The target is acyl carrier protein 2 from Gammaproteobacteria.

Target sequence: MDDIETRVRKLVAARFGVEECDIRLDSDFRNDFGAESLEVVELVMALEAEFGVEIADDDAERIETVRQAIDYLEEAVPT

Starting antibody Fv, numbered sequentially along each chain: VH: QVQLQQSGAELVKPGASVKLSCKASGYGSFNTNMYWVKQRPGQGLEWIGEIDPGTGKTNFNEKFKSKATLTVDKSSSTAYMQLSSLTSEDSAVYYCTRGRIMGYWGQGTLVTVSA VL: DIQMTQSPASLSVSVGETVTITCRASENIGRYLAWYQQKQGKSPQLLVYAVHLLADGVPSRFSGSGSGTQYSLKINSLQSEDFGSYYCQHFSSGSTTFGGGTKLEIK

Co-folded model of the target and the binder:
Amino acid sequence: MDDIETRVRKLVAARFGVEECDIRLDSDFRNDFGAESLEVVELVMALEAEFGVEIADDDAERIETVRQAIDYLEEAVPT
Amino acid sequence: QVQLQQSGAELVKPGASVKLSCKASGYGSFNTNMYWVKQRPGQGLEWIGEIDPGTGKTNFNEKFKSKATLTVDKSSSTAYMQLSSLTSEDSAVYYCTRGRIMGYWGQGTLVTVSA
Amino acid sequence: DIQMTQSPASLSVSVGETVTITCRASENIGRYLAWYQQKQGKSPQLLVYAVHLLADGVPSRFSGSGSGTQYSLKINSLQSEDFGSYYCQHFSSGSTTFGGGTKLEIK
């Protein structure tokens, strides 16, 4: 099974139509990929489904970059 | 900005089939599920089904499972819905929309089934 | 399937009044709830998503609230452009369903 970073990169690439290699950890979903606020919410919901976790509203609001998504999931998903 | 452009109005006879189109444009416009919604005159909204444009996988409201067929053409970023065995109950406006949170709607296609 | 019961079915109010529209889900849908506005002859437009987040361009007089199975849309200080129909939608778990709608008319 791919690690969390690899799985997040694949999901982000698919959702925003970018190459995995063009995704940086500091990539901002809105500023770098042109996401609207609702599209960021949809991304968070897709991450919940992919990793089998529930992301609280407060935590979801803090997820604005690829690094933030990975960091949250690394803490929330059991190894 | 995502935009959805639907095909023009259809006047069809009972028993026929019709194929409606929904062309998506804009960055990322065709990278999540496309949804179809029915609205009869003076009535509310009904979800028909959805299609994943990447895999072609569909999911339907049971009410429409035998009525509607959903397909996509990835090269043209166009979703299609075919309605079969038309009756007067199928006379409605049909919308396409993008995403589970339906933030982007087509303008609707009026289908009139008339003997 | 999760059923959405929306009330009232219609409401007659004056400009400047405050309106509350409710939706009840047949089971817990969490934050997977959105509200749509549809003006006569137009496509629906997203108004509120994730229970309380306003779509772009939506005035702050609109607010959403609720949790579990009970949800509300509130319109403070109603404006003439707010008349039309309103629908709630769940998009929890593998399916989606709309509420029956609320027609908001000028008194």
């Amino acid at each position: 099974m791919d690690d969390i970073e690899t799985r997040v990169r694949k999901l982000v690439a698919a959702r925003f139509g970018v190459e995995e290699c063009d995704i940086r950890l500091d990539s901002d979903f809105r500023n770098d990929f042109g996401a609207e606020s609702l599209e960021v919410v949809e991304l968070v919901m897709a991450l919940e489904a992919e990793f089998g976790v529930e992301i609280a509203d407060d935590d979801a609001e803090r997820i604005e970059t690829v690094r933030q998504a990975i960091d949250y999931l690394e803490e929330a998903v059991p190894t | 900005q995502v935009q959805l452009q639907q095909s023009g109005a259809e006047l069809v006879k009972p028993g026929a089939s019709v194929k409606l189109s929904c062309k998506a444009s804009g960055y990322g416009s065709f990278n999540t599920n496309m949804y179809w919604v029915k609205q009869r005159p003076g009535q509310g909204l009904e979800w028909i089904g959805e299609i994943d444009p990447g895999t072609g996988k569909t999911n339907f409201n049971e009410k429409f499972k035998s009525k509607a067929t959903l397909t996509v053409d990835k090269s043209s970023s166009t979703a299609y819905m075919q309605l079969s065995s038309l009756t007067s109950e199928d006379s409605a406006v049909y919308y396409c929309t993008r995403g589970r949170i339906m933030g982007y709607w087509g303008q609707g296609t009026l289908v009139t089934v008339s003997a | 399937d999760i059923q959405m019961t929306q009330s009232p079915a219609s409401l007659s109010v004056s400009v400047g009044e405050t309106v509350t529209i409710t939706c009840r889900a047949s089971e817990n849908i969490g934050r997977y709830l959105a509200w749509y506005q549809q003006k006569q002859g137009k496509s629906p437009q997203l108004l509120v998503y994730a229970v309380h987040l306003l779509a772009d361009g939506v005035p702050s007089r609109f607010s959403g609230s609720g949790s579990g199975t009970q949800y509300s849309l509130k319109i403070n200080s109603l404006q003439s452009e707010d008349f039309g129909s309103y629908y709630c939608q769940h998009f929890s778990s593998g399916s989606t369903t709309f509420g029956g709608g609320t027609k908001l008319e000028i008194k």

All structures and outcomes here are computational predictions, and none is an experimental measurement.

The first step combines VL Y32I in CDR-L1 with VL L53I in CDR-L2, and ranks far lower than the starting design. VL Y32 lies against target M45 and hydrogen bonds to E48, while VL L53 only grazes V41. The variant cannot be placed reliably on the target. Isoleucine lacks tyrosine's ring and hydroxyl, a plausible cause, but the two substitutions cannot be judged separately.

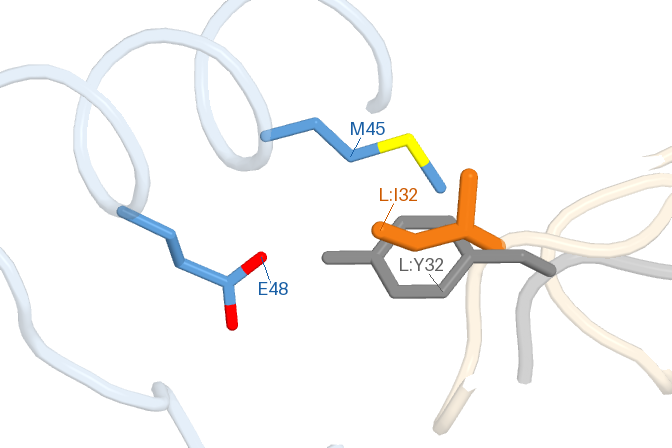
VL Y32I beside target M45 and E48, with the old side chain gray, the new one orange and target residues blue. The close-ups each come from a single predicted structure, whose polar contacts are dashed; a bond that most other predictions lack is treated as absent in the text.

Pairing VH M34I in CDR-H1 with VH G99L in CDR-H3 leaves the ranking about level. VH position 34 makes no lasting contact either way. The new leucine meets target L38 and E42, but VH N31 loses its hydrogen bond to the R15 backbone. Gains and losses may cancel, and the start remains the working design.

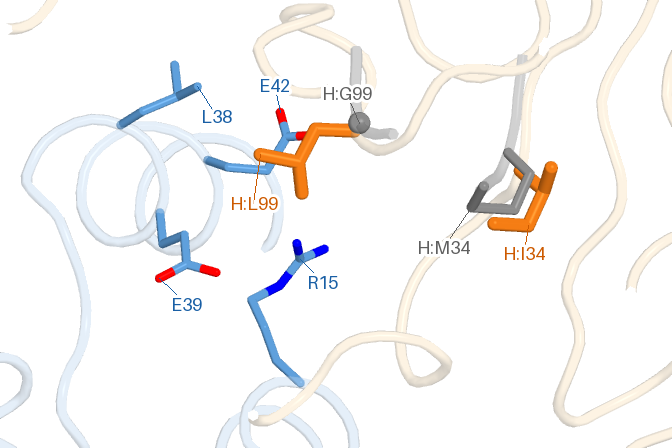
VH G99L and M34I, with target R15, L38, E39 and E42.

VH Y27M in CDR-H1, together with VH I101K in CDR-H3, is strongly disfavored by the calculation. VH Y27 hydrogen bonds to the backbone of target F16, and VH I101 rests against E42 while bonding to it through its own backbone. No dependable pose emerges for the variant. Lysine might seem suited to an acidic target, but it could be costly beside hydrophobic L38 and V41; its effect is not isolated here.

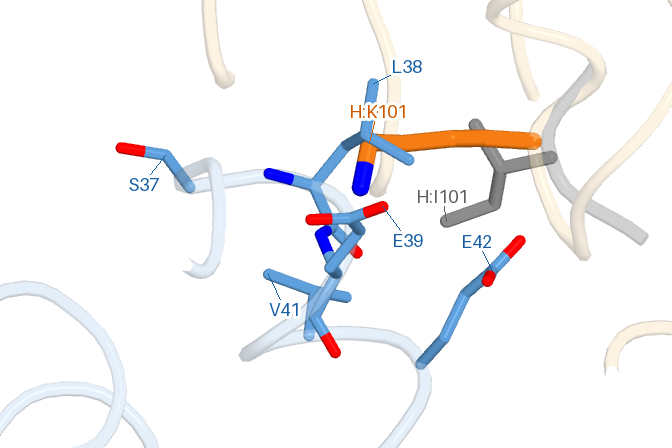
VH I101K overlaid on the earlier pose, with target S37, L38, E39, V41 and E42.

On its own, VL R31Y in CDR-L1 ranks far lower. The arginine lies along target M45 and forms salt bridges with E48 and D57. With tyrosine the pose becomes uncertain, suggesting that a bulky, neutral ring suits this acidic patch poorly.

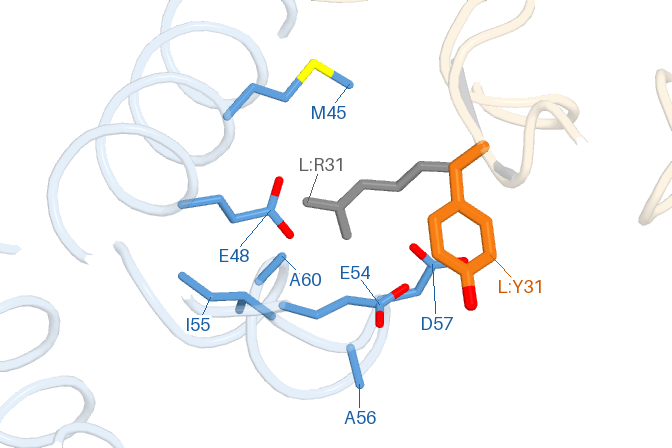
VL R31Y overlaid on the earlier pose, with target residues including M45, E48 and D57.

The calculation strongly favors VH R100A in CDR-H3, which becomes the working design. Both residues hydrogen bond to target E42 through their backbone, so the arginine side chain is not needed for that bond. With alanine, VH Y104 gains a hydrogen bond to target E36, and VL D56 no longer sits close to that like charge. Removing a long side chain probably lets the surfaces settle together better.

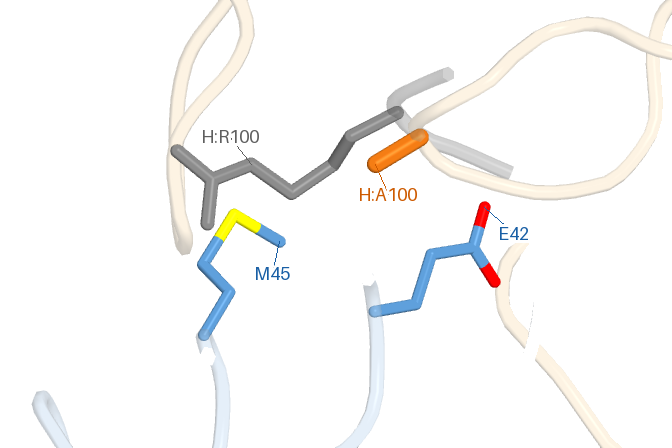
VH R100A, with target E42 and M45.

VL F91L in CDR-L3 ranks lower. Either side chain contacts target M45, but with leucine the repulsive approach of VL D56 to target E36 returns. The local contacts alone do not explain the decline.

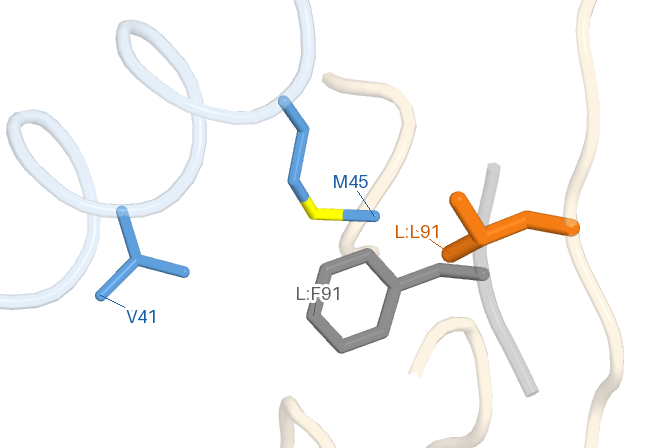
VL F91L, with target V41 and M45.

With VL S93F, also in CDR-L3, the ranking hardly moves. Serine only brushes the target, whereas phenylalanine spreads over R15, E42, M45, A46 and A49. Contacts disappear elsewhere, including the bond from VH Y104 to target E36, which may offset the added coverage. The working design keeps its serine.

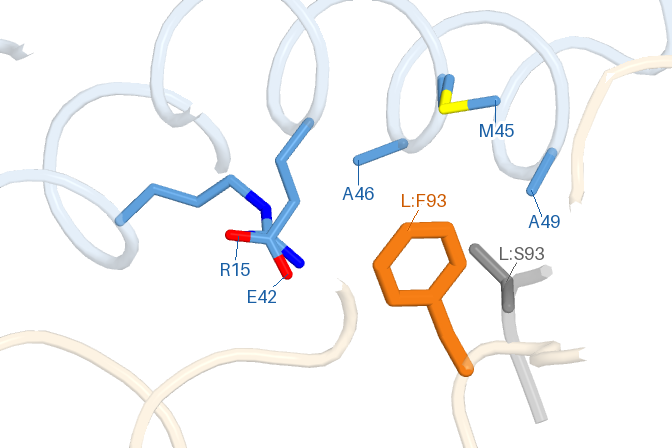
VL S93F, with target R15, E42, M45, A46 and A49.

VH Y27H is neither favored nor disfavored, and is not retained. In the current working design the tyrosine has no persistent target contact, and histidine makes none either, so little appears to be at stake.

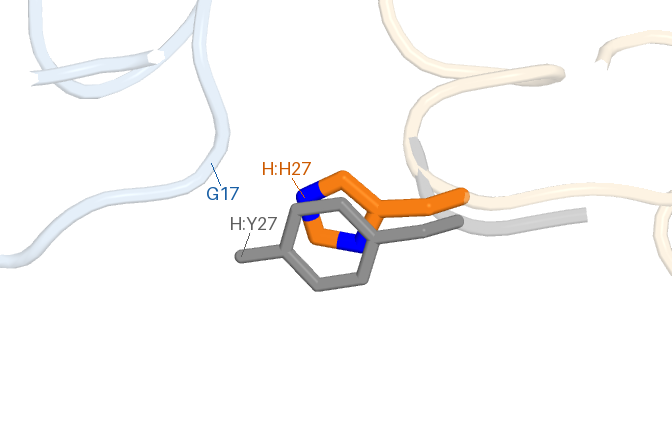
VH Y27H, with target G17.

The framework substitution VL Y49W is disfavored. Tyrosine covers target S37, L38 and V41, whereas tryptophan loses S37. Although CDR-H1 gains contacts around target F16, VH I101 loses its hold on E42 and VH N31 its bond to R15. The larger ring seems to shift the fit across the interface.

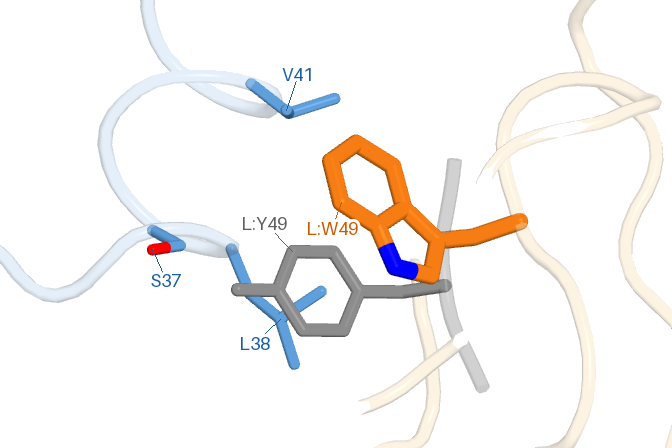
VL Y49W, with target S37, L38 and V41.

VH T32W in CDR-H1 ranks higher and joins the working design. Threonine scarcely reaches target R15. Tryptophan hydrogen bonds to the R15 backbone and nestles against R15, F16, E39, E42 and L43. Its broad ring and NH donor suit this partly polar surface, apparently outweighing the loss of contacts between VH I101 and target E42.

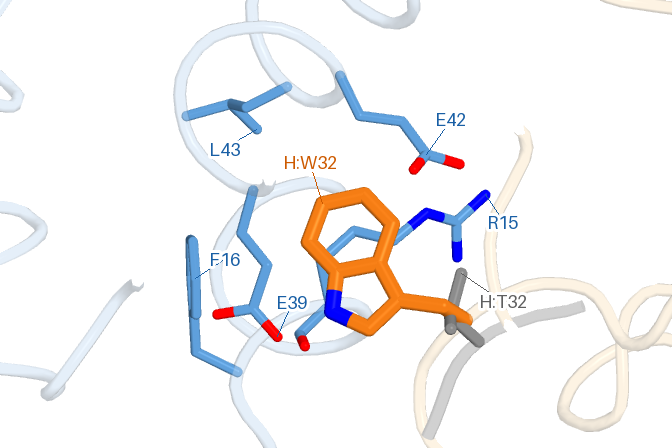
VH T32W, with target R15, F16, E39, E42 and L43.

Together, VL R31G and VL Y32L rank far lower. The arginine's salt bridge to target D57 disappears, as do the tyrosine's contact with M45 and hydrogen bond to E48. Neither replacement engages the target consistently. The pair strips CDR-L1 of polar partners for the acidic patch, though the share due to each is unknown.

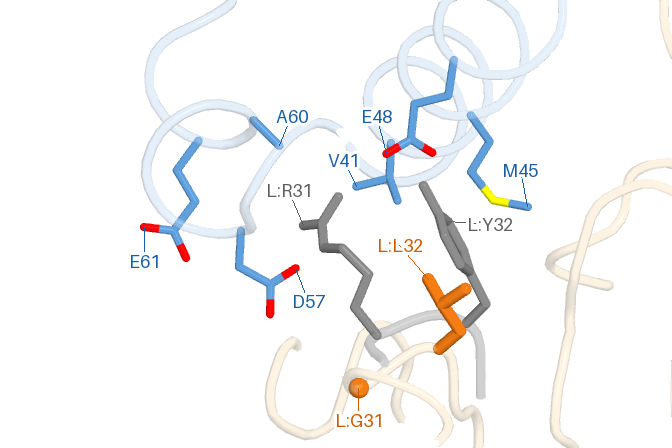
VL R31G and Y32L, with target residues including M45, E48 and D57.

The calculation disfavors VH D52Y in CDR-H2. Aspartate forms a salt bridge with target R15, while tyrosine finds no stable contact, and VH N31 also slips off R15. Even on a largely acidic target, this local positive charge appears to call for an acidic partner.

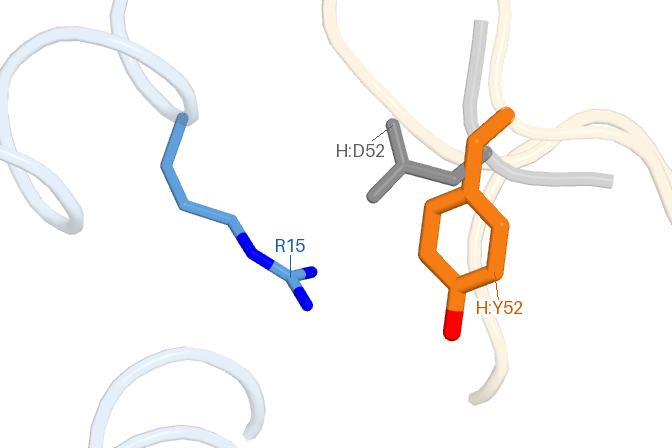
VH D52Y, with target R15.

VL R31H ranks about the same as the working design, which keeps arginine. The salt bridge to target D57 goes, but histidine contacts M45 and hydrogen bonds to E48, while VL H52 picks up a bond to D57. A salt bridge thus seems dispensable if hydrogen bonds replace it, an exchange that the bulkier tyrosine may not manage.

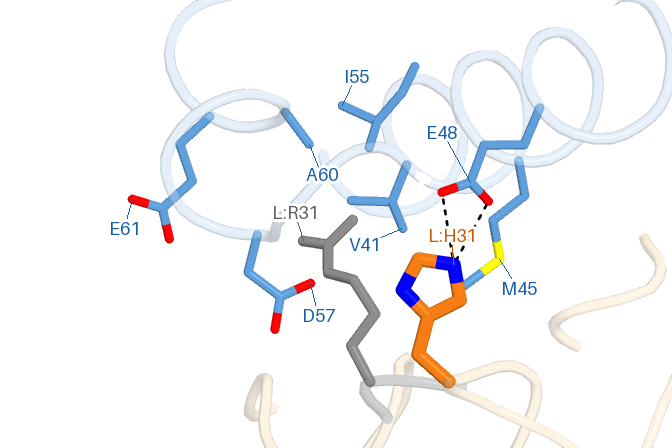
VL R31H, with target residues including M45, E48 and D57.

The conservative substitution VH I101L ranks lower. Leucine keeps isoleucine's contacts with target L38 and V41 and adds E42. However, VH A100, VH Y104 and VL Y49 each lose some contact, and VL D56 again approaches target E36. The position of the side-chain branch seems to matter as well as hydrophobicity.

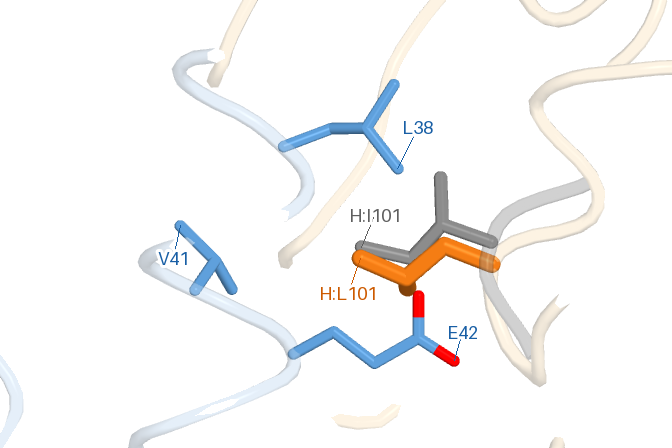
VH I101L, with target L38, V41 and E42.

Combining VL F91V with VL S93Y is favored, and both enter the working design. Valine preserves the contact with target M45. Tyrosine covers E42, M45, A46 and A49 and hydrogen bonds to E42, which phenylalanine's side chain could not do. VH I101 also regains its contacts with E42. The hydroxyl is an appealing explanation, but the smaller valine may contribute, and neither substitution is tested alone.

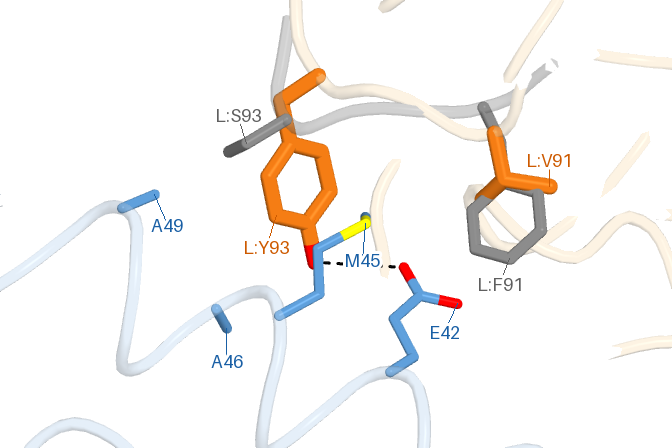
VL S93Y and F91V, with target E42, M45, A46 and A49.

VH A100R, a reversion, ranks far lower. The backbone bond to target E42 survives, but alanine's close fit against that residue is lost, along with the salt bridge from VH D52 to target R15. VL D56 moves back toward target E36. This supports the inference that arginine is too large here, despite the neighboring negative charge.

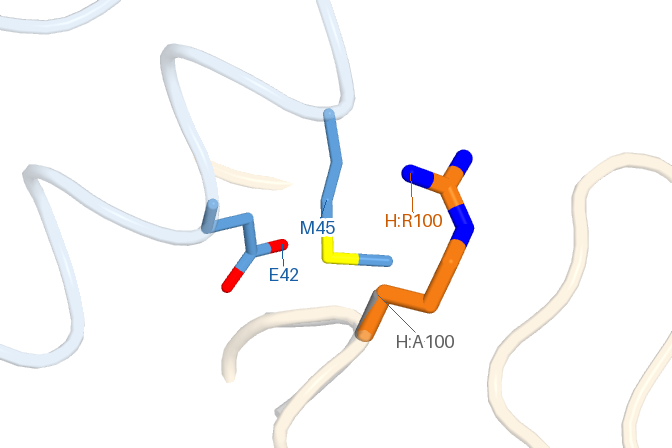
VH A100R, with target E42 and M45.

Reverting both VH W32T and VL Y93S is strongly disfavored. Threonine makes only glancing contact with target R15, and serine has no regular partner. VH N31 and D52 also lose their hold on R15. The two rings appear to support neighboring contacts as well as their own, although this step cannot divide the effect between them.

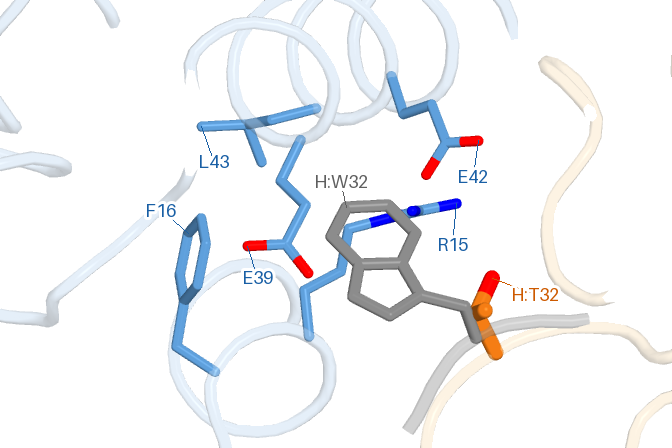
VH W32T, with target R15, F16, E39, E42 and L43.

The best design overall carries VH T32W, VH R100A, VL F91V and VL S93Y. It ranks far higher than the start, and its interface is predicted with confidence.

Final sequences: VH: QVQLQQSGAELVKPGASVKLSCKASGYGSFNWNMYWVKQRPGQGLEWIGEIDPGTGKTNFNEKFKSKATLTVDKSSSTAYMQLSSLTSEDSAVYYCTRGAIMGYWGQGTLVTVSA VL: DIQMTQSPASLSVSVGETVTITCRASENIGRYLAWYQQKQGKSPQLLVYAVHLLADGVPSRFSGSGSGTQYSLKINSLQSEDFGSYYCQHVSYGSTTFGGGTKLEIK

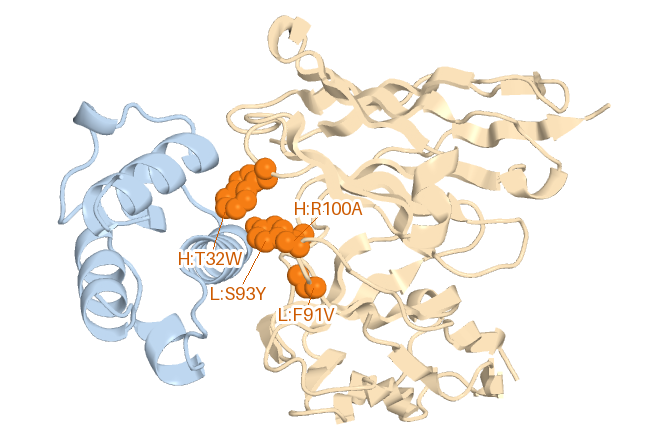
The final complex, with the target pale blue, the binder pale orange and side chains that differ from the start as orange spheres.

The predictions favor a binder that covers the target's helical surface from L38 to A49 with aromatic side chains able to hydrogen bond. VH W32 fits among target R15, F16 and L43, VL Y93 reaches E42, and VL Y32 spans M45 and E48. Target L38 and V41 are best served by VH I101 and VL Y49, where even similar replacements rank lower. VH position 100 favors a small side chain, leaving its backbone to bond with E42. VL position 91 keeps a hydrophobic contact with M45, with valine supported only alongside VL Y93.

Charges are favored where they have specific partners: VH D52 with target R15, and VL R31 with E48 and D57, where histidine does about as well. VH R98 pairs with target E39, though it is never varied. The predictions argue against arginine at VH position 100, tyrosine at VL position 31 or VH position 52, and removing the polar side chains of VL R31 and Y32 together. They also caution against poses that bring VL D56 near target E36, a recurring feature of lower-ranked variants.